Mutating a minibinder against a spider CCHC-type domain-containing protein

The target was a CCHC-type domain-containing protein from Araneus ventricosus: MLELREKITEELKSQGVIHVRRITIRRDGQLLNTKHLILTFDSNKLPEHIKAGYMRLSVRTYIPNPLRCFKCQRFGHSKTSCRGTLTCARCAEVGHESTDCTRTEKCVNCKGEHTSFSRNCFAWKQEKEIITTKIKKQISYQEARKLVKSQTPTPGNSYVSVAKKSISAPSADRNKDLYCFYF

The starting binder had 70 residues: SREEMEKFMKEMQEYMQNMLNMARKEYKRKGKSEEDFYEFVFDAIQEMKRNIEEFGGNFIDYDFEFEIKN

Predicted complex (target, then binder):
């Protein structure tokens, strides 16, 4: 493992990778490594594949998951910029953290009986689709939101917008947001 | 400031630790696989990365270790 990892790290650097990280999890006193690697590239021009030892790993554009505020649990901002109220991620009650909360699960975003960090959440999946649409079509968040919400048809409602390809103002100034996942 | 960043990182680590433990309990109760849980952990780390970067930090500069109860 150590020897292979060092050789792989040098090989990855020659392909434009500036950082490699494996996430470390401890369970019952044992150190476990996940199978996923987080690769940071020196640019957002990604090869379709990279080589790591015997393996040829597919590289794909990273589409970020919805940003959920760790204070109020709503999407679209971080704790640092939150103007909301401390809200429990487990039960959606205001005024306490989820640590040791045993109340019935309730999602802040969809009001369903699950935690606010659940991936089975309709609101989470919808937000993910909005972000995916925004990135793939290079349009504004609001335009992407309209597109995604119009896919839940109301009788007599037709979606007739011509999405203009816009030159996205690239957050590409921060080329470190692109990742390759190993599977 | 460095003091603010250290406090932020401590709070982030504690929040993540608690969330991962709650998710582990849920995944076990619902009979989900360990692979499904590790996908959740990976997604949660992506959220952590963005919070660090919005605070002004660089995710690469920090190492994390989480303890997951069985």
């Amino acid at each position: 493992m150590l020897e292979l990892r060092e050789k792989i790290t040098e090989e990855l650097k020659s392909q434009g990778v500036i950082h490699v990280r494996r996430i470390t999890i401890r369970r019952d006193g044992q150190l476990l490594n996940t199978k996923h690697l987080i690769l940071t590239f020196d640019s957002n021009k990604l090869p379709e594949h990279i080589k790591a030892g015997y393996m040829r790993l597919s590289v794909r554009t990273y589409i970020p998951n919805p940003l959920r505020c760790f204070k109020c649990q709503r999407f679209g901002h971080s704790k640092t910029s939150c103007r909301g109220t401390l809200t429990c991620a487990r039960c959606a009650e205001v005024g306490h953290e989820s640590t040791d909360c045993t109340r019935t699960e309730k999602c802040v975003n969809c009001k369903g009986e699950h935690t606010s960090f659940s991936r089975n959440c309709f609101a989470w999946k919808q937000e993910k689709e909005i972000i995916t649409t925004k990135i793939k079509k290079q349009i504004s968040y609001q335009e992407a939101r309209k597109l995604v919400k119009s896919q839940t048809p109301t009788p007599g409602n037709s979606y007739v917008s011509v999405a203009k390809k816009s030159i996205s103002a690239p957050s590409a100034d921060r080329n470190k947001d692109l990742y390759c996942f190993y599977f | 400031s460095r003091e603010e960043m250290e406090k932020f990182m401590k709070e982030m680590q504690e929040y993540m630790q608690n969330m991962l433990n709650m998710a582990r309990k849920e995944y076990k109760r619902k009979g989900k696989s360990e692979e499904d849980f590790y996908e959740f952990v990976f997604d949660a780390i992506q959220e952590m990365k963005r919070n660090i970067e919005e605070f002004g930090g660089n995710f690469i500069d920090y190492d994390f270790e989480f303890e997951i109860k069985n």

The site was broad. The binder's two helices lay against target loops bearing Asn65, Arg68, Phe70, Phe117 and Arg119, and the second helix also crossed target strands at Ile25, His36 and Ile38. A binder loop then passed target Arg21, and a short strand paired with the backbone of target Arg26. Every structure and binding outcome here came from prediction, not measurement. Each design was made by mutating the best binder so far, called the baseline.

The first design changed Tyr38 to Glu and Phe55 to His in the second helix, and Phe64 to Ser and Asn70 to Leu in loops. Tyr38 and Phe55 had rested on target Leu32 and Thr80, Phe64 had made only glancing contact, and Asn70 had hydrogen-bonded to target Asp28. In the model, these mutations rendered the binder no more or less sticky. His55 kept its partner while the Leu32 and Asp28 contacts disappeared, suggesting that neither was essential.

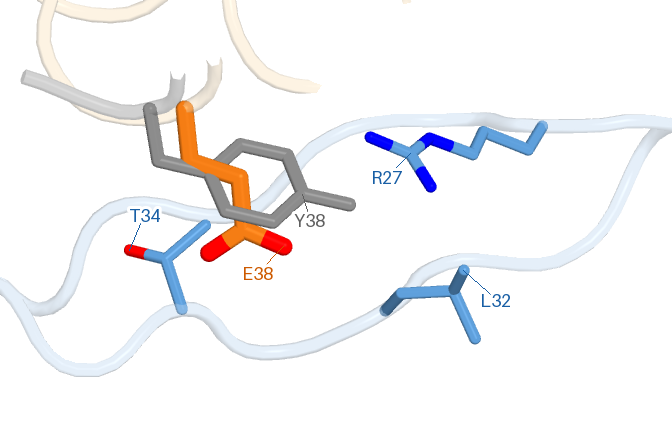
Tyr38 to Glu beside target Arg27, Leu32 and Thr34, with the old side chain gray, the new one orange and target residues blue. Here and below, any dashes link polar atoms that lie close in one sampled model; some don't hold up in repeat predictions, and the text doesn't count them.

Again from the starting sequence came Tyr15 to Leu, Asp36 to Lys and Asn70 to Tyr. Tyr15, in the first helix, had lain against target Phe70 and hydrogen-bonded to target Arg68 and Gln73; Asp36 had grazed target Arg119. The prediction: a worse binder. Leu15 retained only the Phe70 contact, Lys36 had no steady partner, and Tyr70 leaned on target Arg27. Leucine may have filled the tyrosine ring's place poorly, though its effect was not isolated.

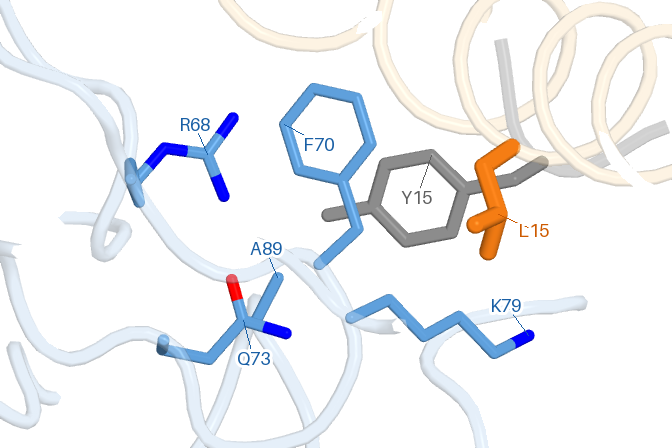
Tyr15 to Leu, with target Arg68, Phe70 and Gln73.

The next design combined Ile45 to Met, Arg50 to Gln and Asn51 to Gln in the second helix with Asp63 to Glu in the loop. The helical residues had touched target Ile23, the stretch from Pro64 to Leu67, and Phe70, respectively. Swapped into the baseline, the mutations boosted predicted binding and were kept. Gln50 made fewer contacts than arginine, but Gln51 reached target Leu67 and Ser78 and hydrogen-bonded to the target backbone at Arg68 and Lys79. Its extra methylene plausibly brought the amide within reach of that loop.

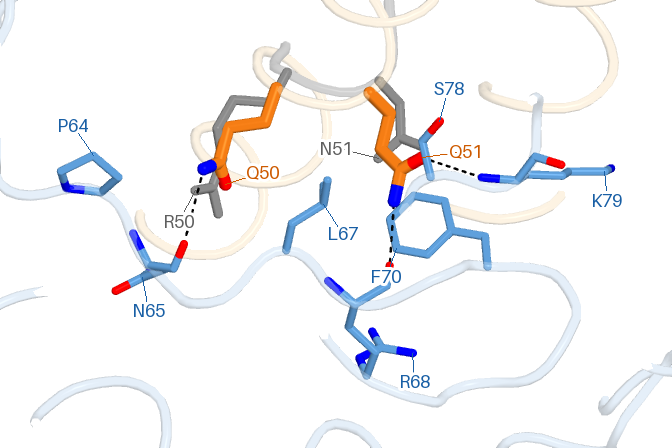
Asn51 to Gln and Arg50 to Gln, with target Asn65, Leu67, Arg68, Phe70 and Lys79.

Tyr38 to Glu, Gln46 to Met and Phe55 to Ala followed, all in the second helix. On the target, Tyr38 had touched Ile25 and Thr34, Gln46 had touched Tyr62, and Phe55 had touched Thr80. The binder's computed hold grew tighter, and this became the baseline. Met46 lay against both target Ile38 and Tyr62, a nonpolar patch that probably suited a thioether better than an amide. The smaller Glu38 and Ala55 still reached target Thr34 and Thr80.

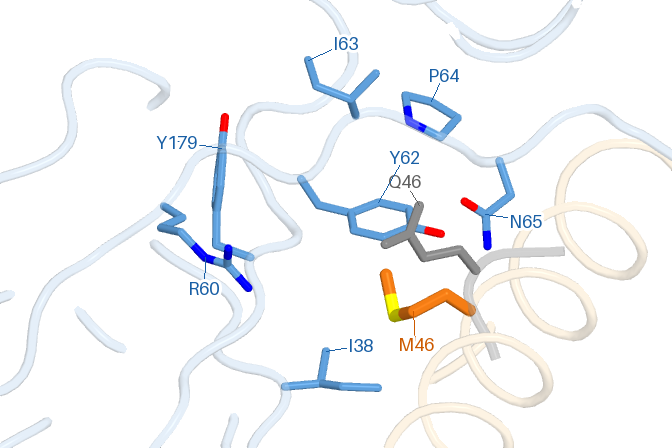
Gln46 to Met, with target Ile38 and Tyr62.

Tyr15 to His, at the ring bonded to target Arg68 and Gln73, was paired with Glu63 to Met, at the fringe of target Arg21. Relative to the baseline, the pair was predicted to bind about the same, and was not kept. His15 lost the hydrogen bonds but stayed on target Phe70, hinting that a modestly sized ring mattered more than the hydroxyl.

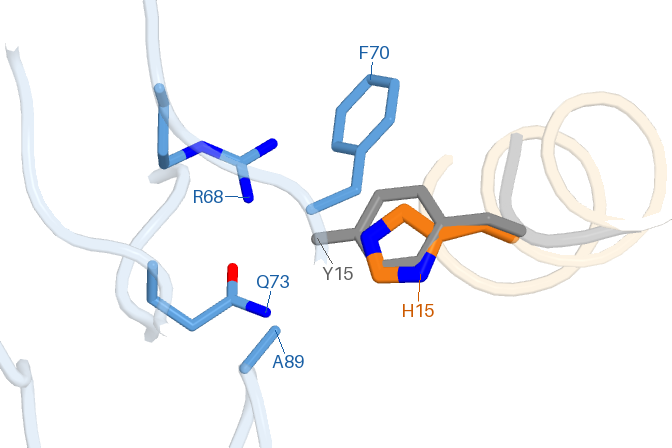
Tyr15 to His, with target Arg68, Phe70 and Gln73.

Tyr15 to Trp came with Arg24 to Met, Gln50 to Ile and Ile68 to Tyr. Arg24 had stood near target Arg27, Gln50 had bonded to the backbone of target Asn65, and Ile68, in the strand, had covered target Ile25. Placed in the baseline, the set shifted predicted binding very unfavorably. The binder could not be positioned reliably, so no contacts were available to explain the loss.

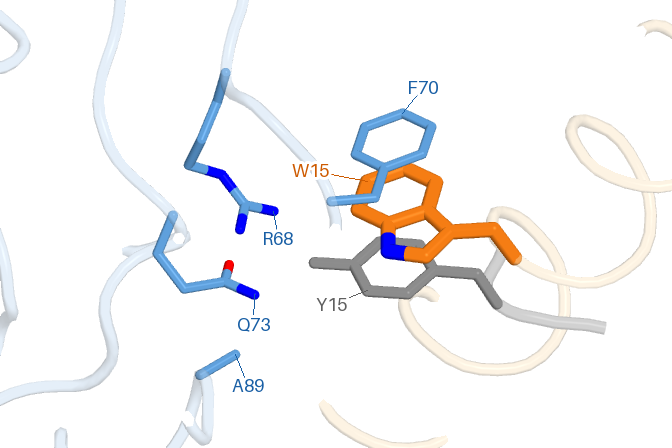
Tyr15 to Trp, with target Arg68, Phe70, Gln73 and Ala89.

Glu34 to Asp and Glu54 to Gln altered opposite ends of the second helix, where Glu34 had formed a salt bridge with target Arg27 and Glu54 had touched target Ser78. They left the modelled binder about as sticky as before and were set aside. Asp34 preserved the bridge and Gln54 moved to target Leu67, apparently an even exchange.

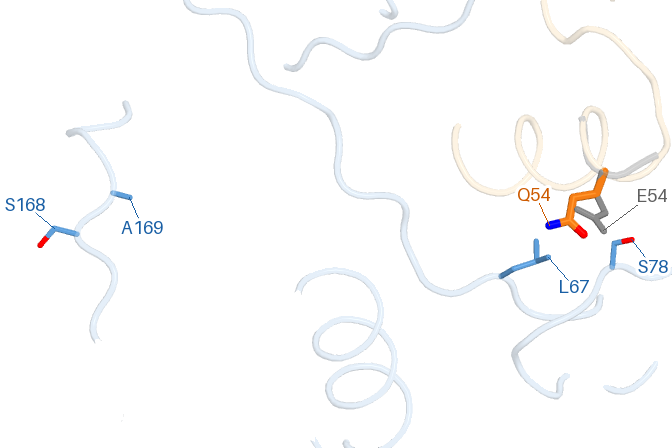
Glu54 to Gln, with target Leu67 and Ser78.

Another design carried Glu39 to Ile, Gln51 to Tyr and Phe66 to Ala. Glu39 had hydrogen-bonded to target His36, Gln51 had nestled beside target Phe70, and Phe66 had paired backbones with target Arg26. The computed result: a far worse binder. The His36 bond vanished, as did binder Val41's contact with target Ile25, yet Tyr51 and Ala66 kept their predecessors' contacts. These changes hardly explained so large a decline; crowding by tyrosine or a less well supported strand may have contributed.

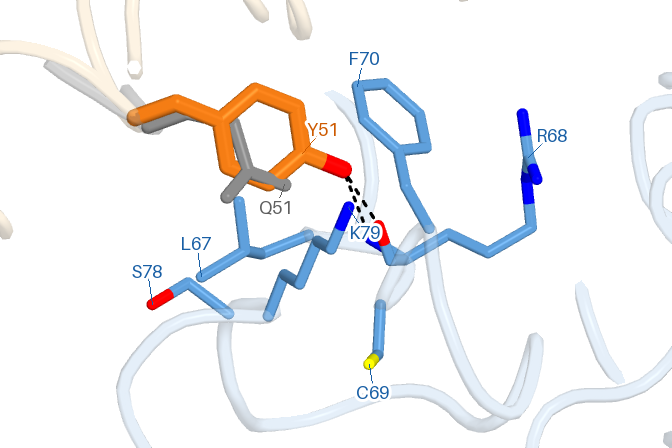
Gln51 to Tyr, with target Leu67, Arg68, Phe70 and Ser78.

Phe40 to Ala and Lys49 to Gln changed the second helix, where Phe40 had rested on target Phe117 and Arg119, and Lys49 on target Leu178. Introduced into the baseline, they impaired predicted binding. Gln49 found target Phe181, but Ala40 had no lasting contact. Removing a ring from its aromatic and cationic neighbors was the likelier cause.

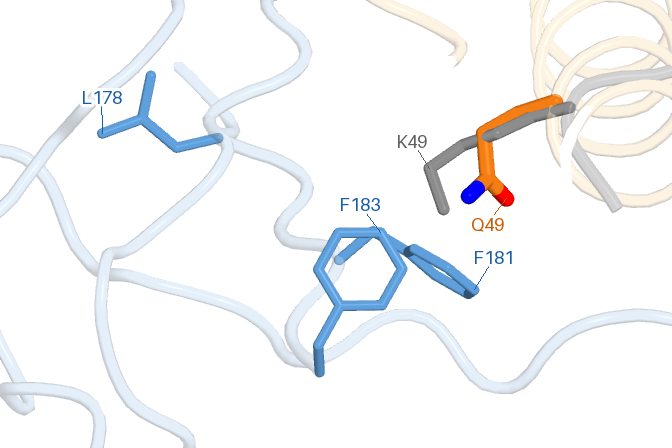
Lys49 to Gln, with target Leu178, Phe181 and Phe183.

Next came Glu26 to Met, Phe42 to His, Gln51 to Tyr and the binder's Tyr62 to Ala. Phe42 had sat among target His36, Ile38, Tyr62 and Cys180. Glu26 had been near target Glu105, and binder Tyr62 had bonded through its backbone to target Arg21. The predicted hold was far looser. No dependable arrangement of the complex emerged, leaving a more polar ring at position 42 and added bulk at 51 as untested explanations.

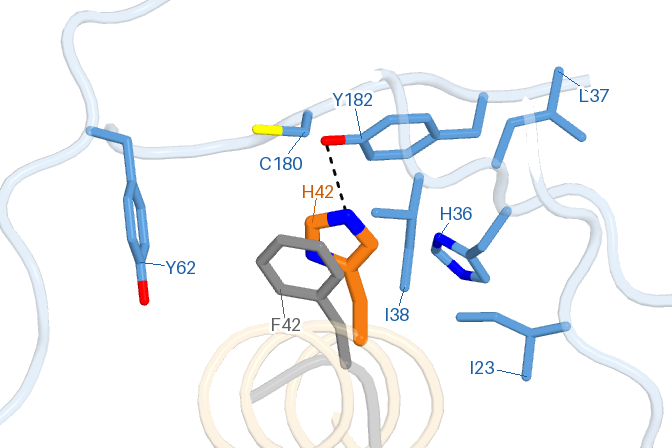
Phe42 to His, with target His36, Ile38, Tyr62 and Cys180.

Glu54 to Ala and Ile60 to Asn replaced a helical residue touching target Ser78 and a loop residue touching target His19. Relative to the baseline, this design was expected to bind better, and it was carried forward. Asn60 stayed against target His19 while hydrogen-bonding to it and to target Thr40, and binder Glu63 gained a salt bridge to target Arg21. An amide seemed to suit this polar corner better than a hydrocarbon.

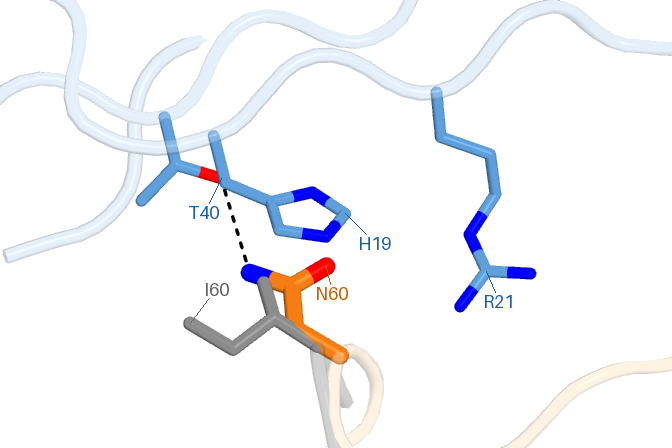
Ile60 to Asn, with target His19, Arg21 and Thr40.

Arg2 to Glu, Arg24 to Trp, Glu47 to Asp and Met48 to Leu then altered both helices. Arg2 and Met48 had lacked steady partners, Arg24 had faced the like charge of target Arg27, and Glu47 had engaged target Asn65 and Arg119. Placed in the baseline, the mutations shifted computed binding favorably and were adopted. Asp47 kept those partners and added a salt bridge to target Arg68 and contact with target Phe70, while Trp24 lay against Arg27. Better charge pairing and relief of repulsion could both have helped.

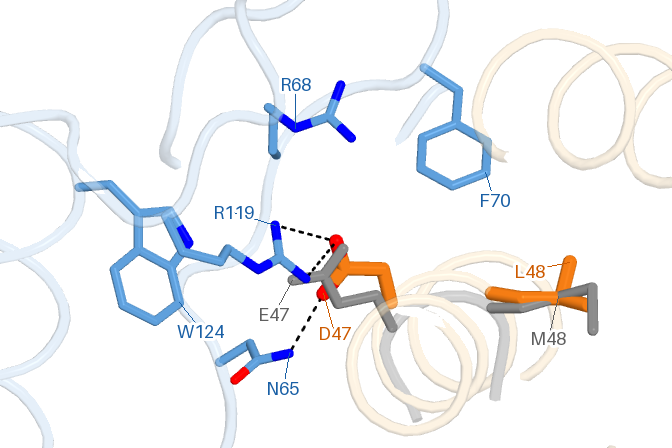
Glu47 to Asp and Met48 to Leu, with target Asn65, Arg68, Phe70 and Arg119.

Tyr15 to Arg and Asn18 to Leu replaced first-helix residues that had hydrogen-bonded to target Arg68 and Gln73 and to target Thr99, respectively. They rendered the modelled binder less sticky. Arg15 still touched target Phe70 but brought positive charge near target Lys79, and Leu18 had no regular partner. Repulsion and lost contacts along the helix probably shared the cost.

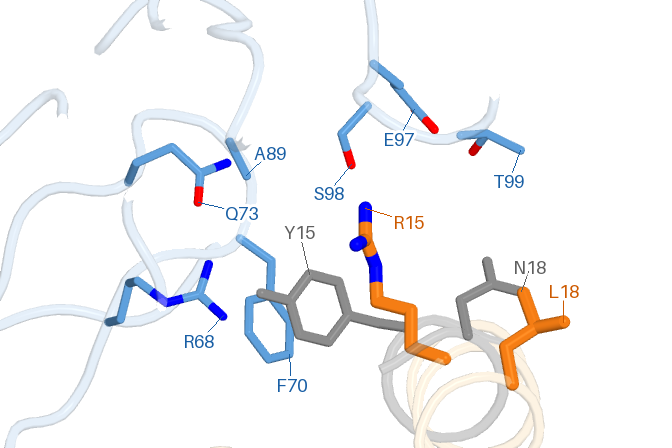
Tyr15 to Arg and Asn18 to Leu, with target Arg68, Phe70, Gln73 and Thr99.

Asp43 to Ile in the second helix accompanied Glu67 to Ile in the strand. Asp43 had hydrogen-bonded to target Asn65 and formed a salt bridge with target Arg119; Glu67 had leaned on target Arg26. The prediction: a poorer binder. Ile43 kept its backbone bond and touched Arg119, but could not balance that charge, a likely source of the loss. Ile67 only brushed Arg26.

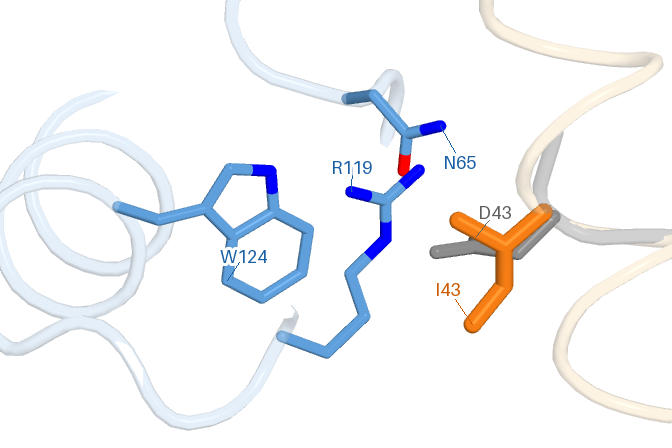
Asp43 to Ile, with target Asn65, Arg119 and Trp124.

Phe40 to Leu, Glu63 to Arg and Phe66 to Leu changed residues that had engaged target Phe117, Arg21 and the Arg26 backbone, respectively. Swapped into the baseline, they severely impaired predicted binding. Leu40 lost its contact and Arg63 forfeited the salt bridge, although Leu66 maintained the backbone pairing. Leucine was apparently no substitute for the ring at position 40, and reversing a charge beside an arginine may have compounded the damage.

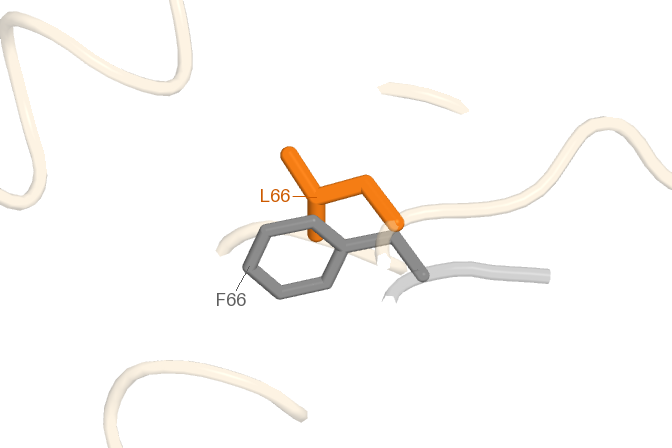
Phe66 to Leu, with no target residue near enough to be drawn.

Glu38 to Ser, Lys49 to Leu, Gln51 to Glu and the binder's Tyr62 to Met were tried together. Glu38 had touched target Thr34, Lys49 had paired with target Asp177, and Gln51 had bonded to the target backbone at Arg68 and Lys79. The computed hold was neither tighter nor looser, so the baseline stood. The Asp177 salt bridge disappeared, but Glu51 bonded to the target backbone at Phe70 and Lys79, and Met62 kept the backbone bond to target Arg21. Glutamate's resemblance to glutamine probably made it tolerable.

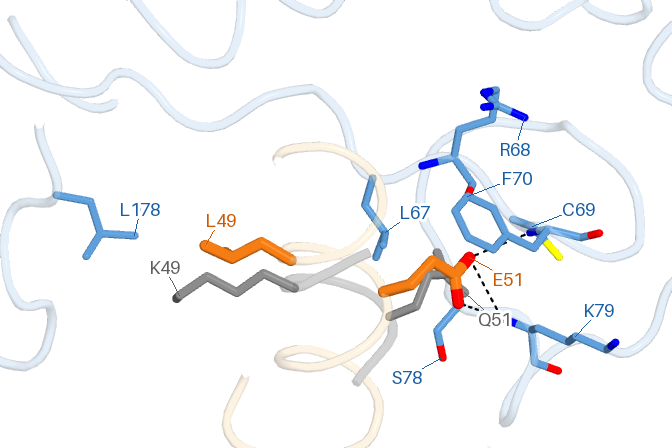
Gln51 to Glu and Lys49 to Leu, with target Phe70, Ser78, Lys79 and Leu178.

Phe42 to Glu, Gln50 to Arg, Gln51 to His and Asn60 to Ile formed another design. Phe42 had lain against target His36, Ile38 and Tyr179, and the other residues had all supplied hydrogen bonds. Relative to the baseline, it was predicted to bind far worse. Glu42 lost the ring's contacts, His51 the bond to target Lys79, and Ile60 those to target His19 and Thr40, while Arg50 behaved like glutamine. A charge in a largely nonpolar patch was plausibly costly, though not tested alone.

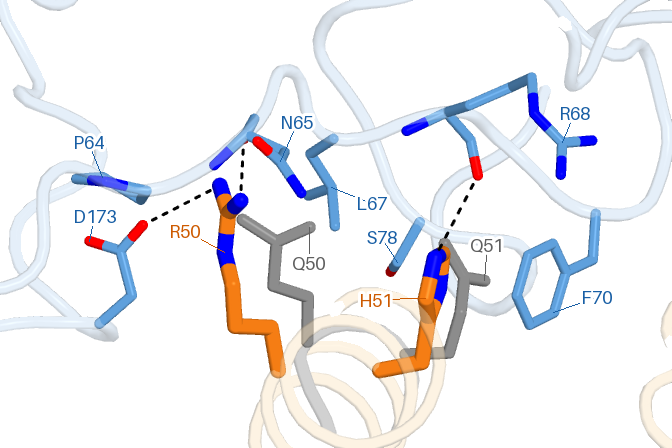
Gln51 to His and Gln50 to Arg, with target Asn65, Leu67, Arg68 and Phe70.

Glu35 to Asp, Gln51 to Met and Asn60 to Asp altered an acid paired with target Lys35 and the hydrogen-bonding amides near target Phe70 and His19. Placed in the baseline, they shifted modelled binding unfavorably. Asp35 lost the salt bridge, Met51 touched target Leu67 and Phe70 without hydrogen bonding, and Asp60 bonded to target His19 but no longer to Thr40. Any of these polar losses could have contributed.

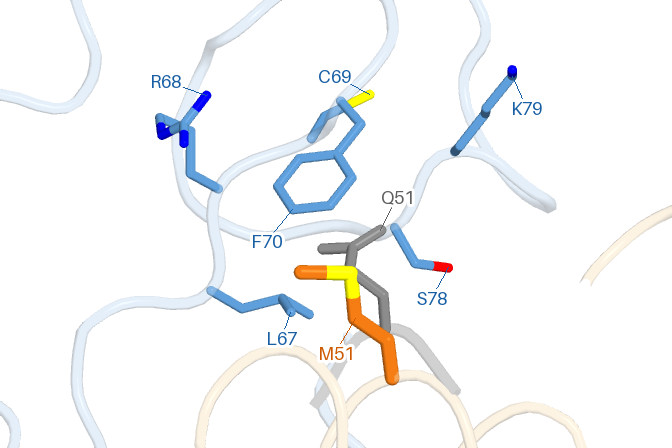
Gln51 to Met, with target Leu67, Arg68, Phe70 and Lys79.

The best design overall was the one that introduced Trp24 and Asp47, with a confidently modelled interface and far better predicted binding than the start. Its other accumulated substitutions were Glu2, Glu38, Met45, Met46, Leu48, Gln50, Gln51, Ala54, Ala55, Asn60 and Glu63.

Its sequence was: SEEEMEKFMKEMQEYMQNMLNMAWKEYKRKGKSEEDFEEFVFDAMMDLKQQIEAAGGNFNDYEFEFEIKN

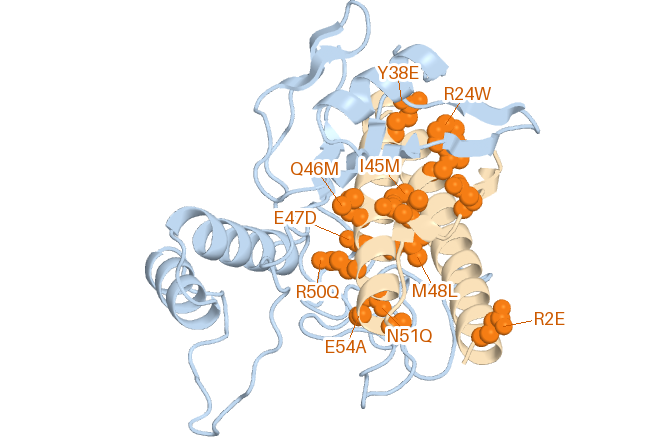
The whole final complex, with the target pale blue, the binder pale orange and side chains that differ from the start as orange spheres.

Because mutations always came in groups, the preferences of single positions remained inferences. The predictions favored a second helix with nonpolar anchors: phenylalanine at 40 against target Phe117, and phenylalanine at 42 and methionine at 46 around target Ile38. Beside these they favored aspartates at 43 and 47 facing the target's Arg119 and Arg68 patch, and a slender hydrogen-bonding side chain at 51, glutamine or glutamate. Elsewhere they favored tyrosine at 15 on target Phe70, with histidine tolerated, tryptophan at 24 against target Arg27, asparagine at 60 by target His19 and Thr40, and a strand paired with target Arg26.

Binder positions 38, 54 and 55 accepted varied side chains. The predictions disfavored designs that removed the phenylalanines at 40, 42 or 66, made 43 or 51 nonpolar, placed a ring at 51, or put arginine at 15 or 63, beside the target's own positive charges.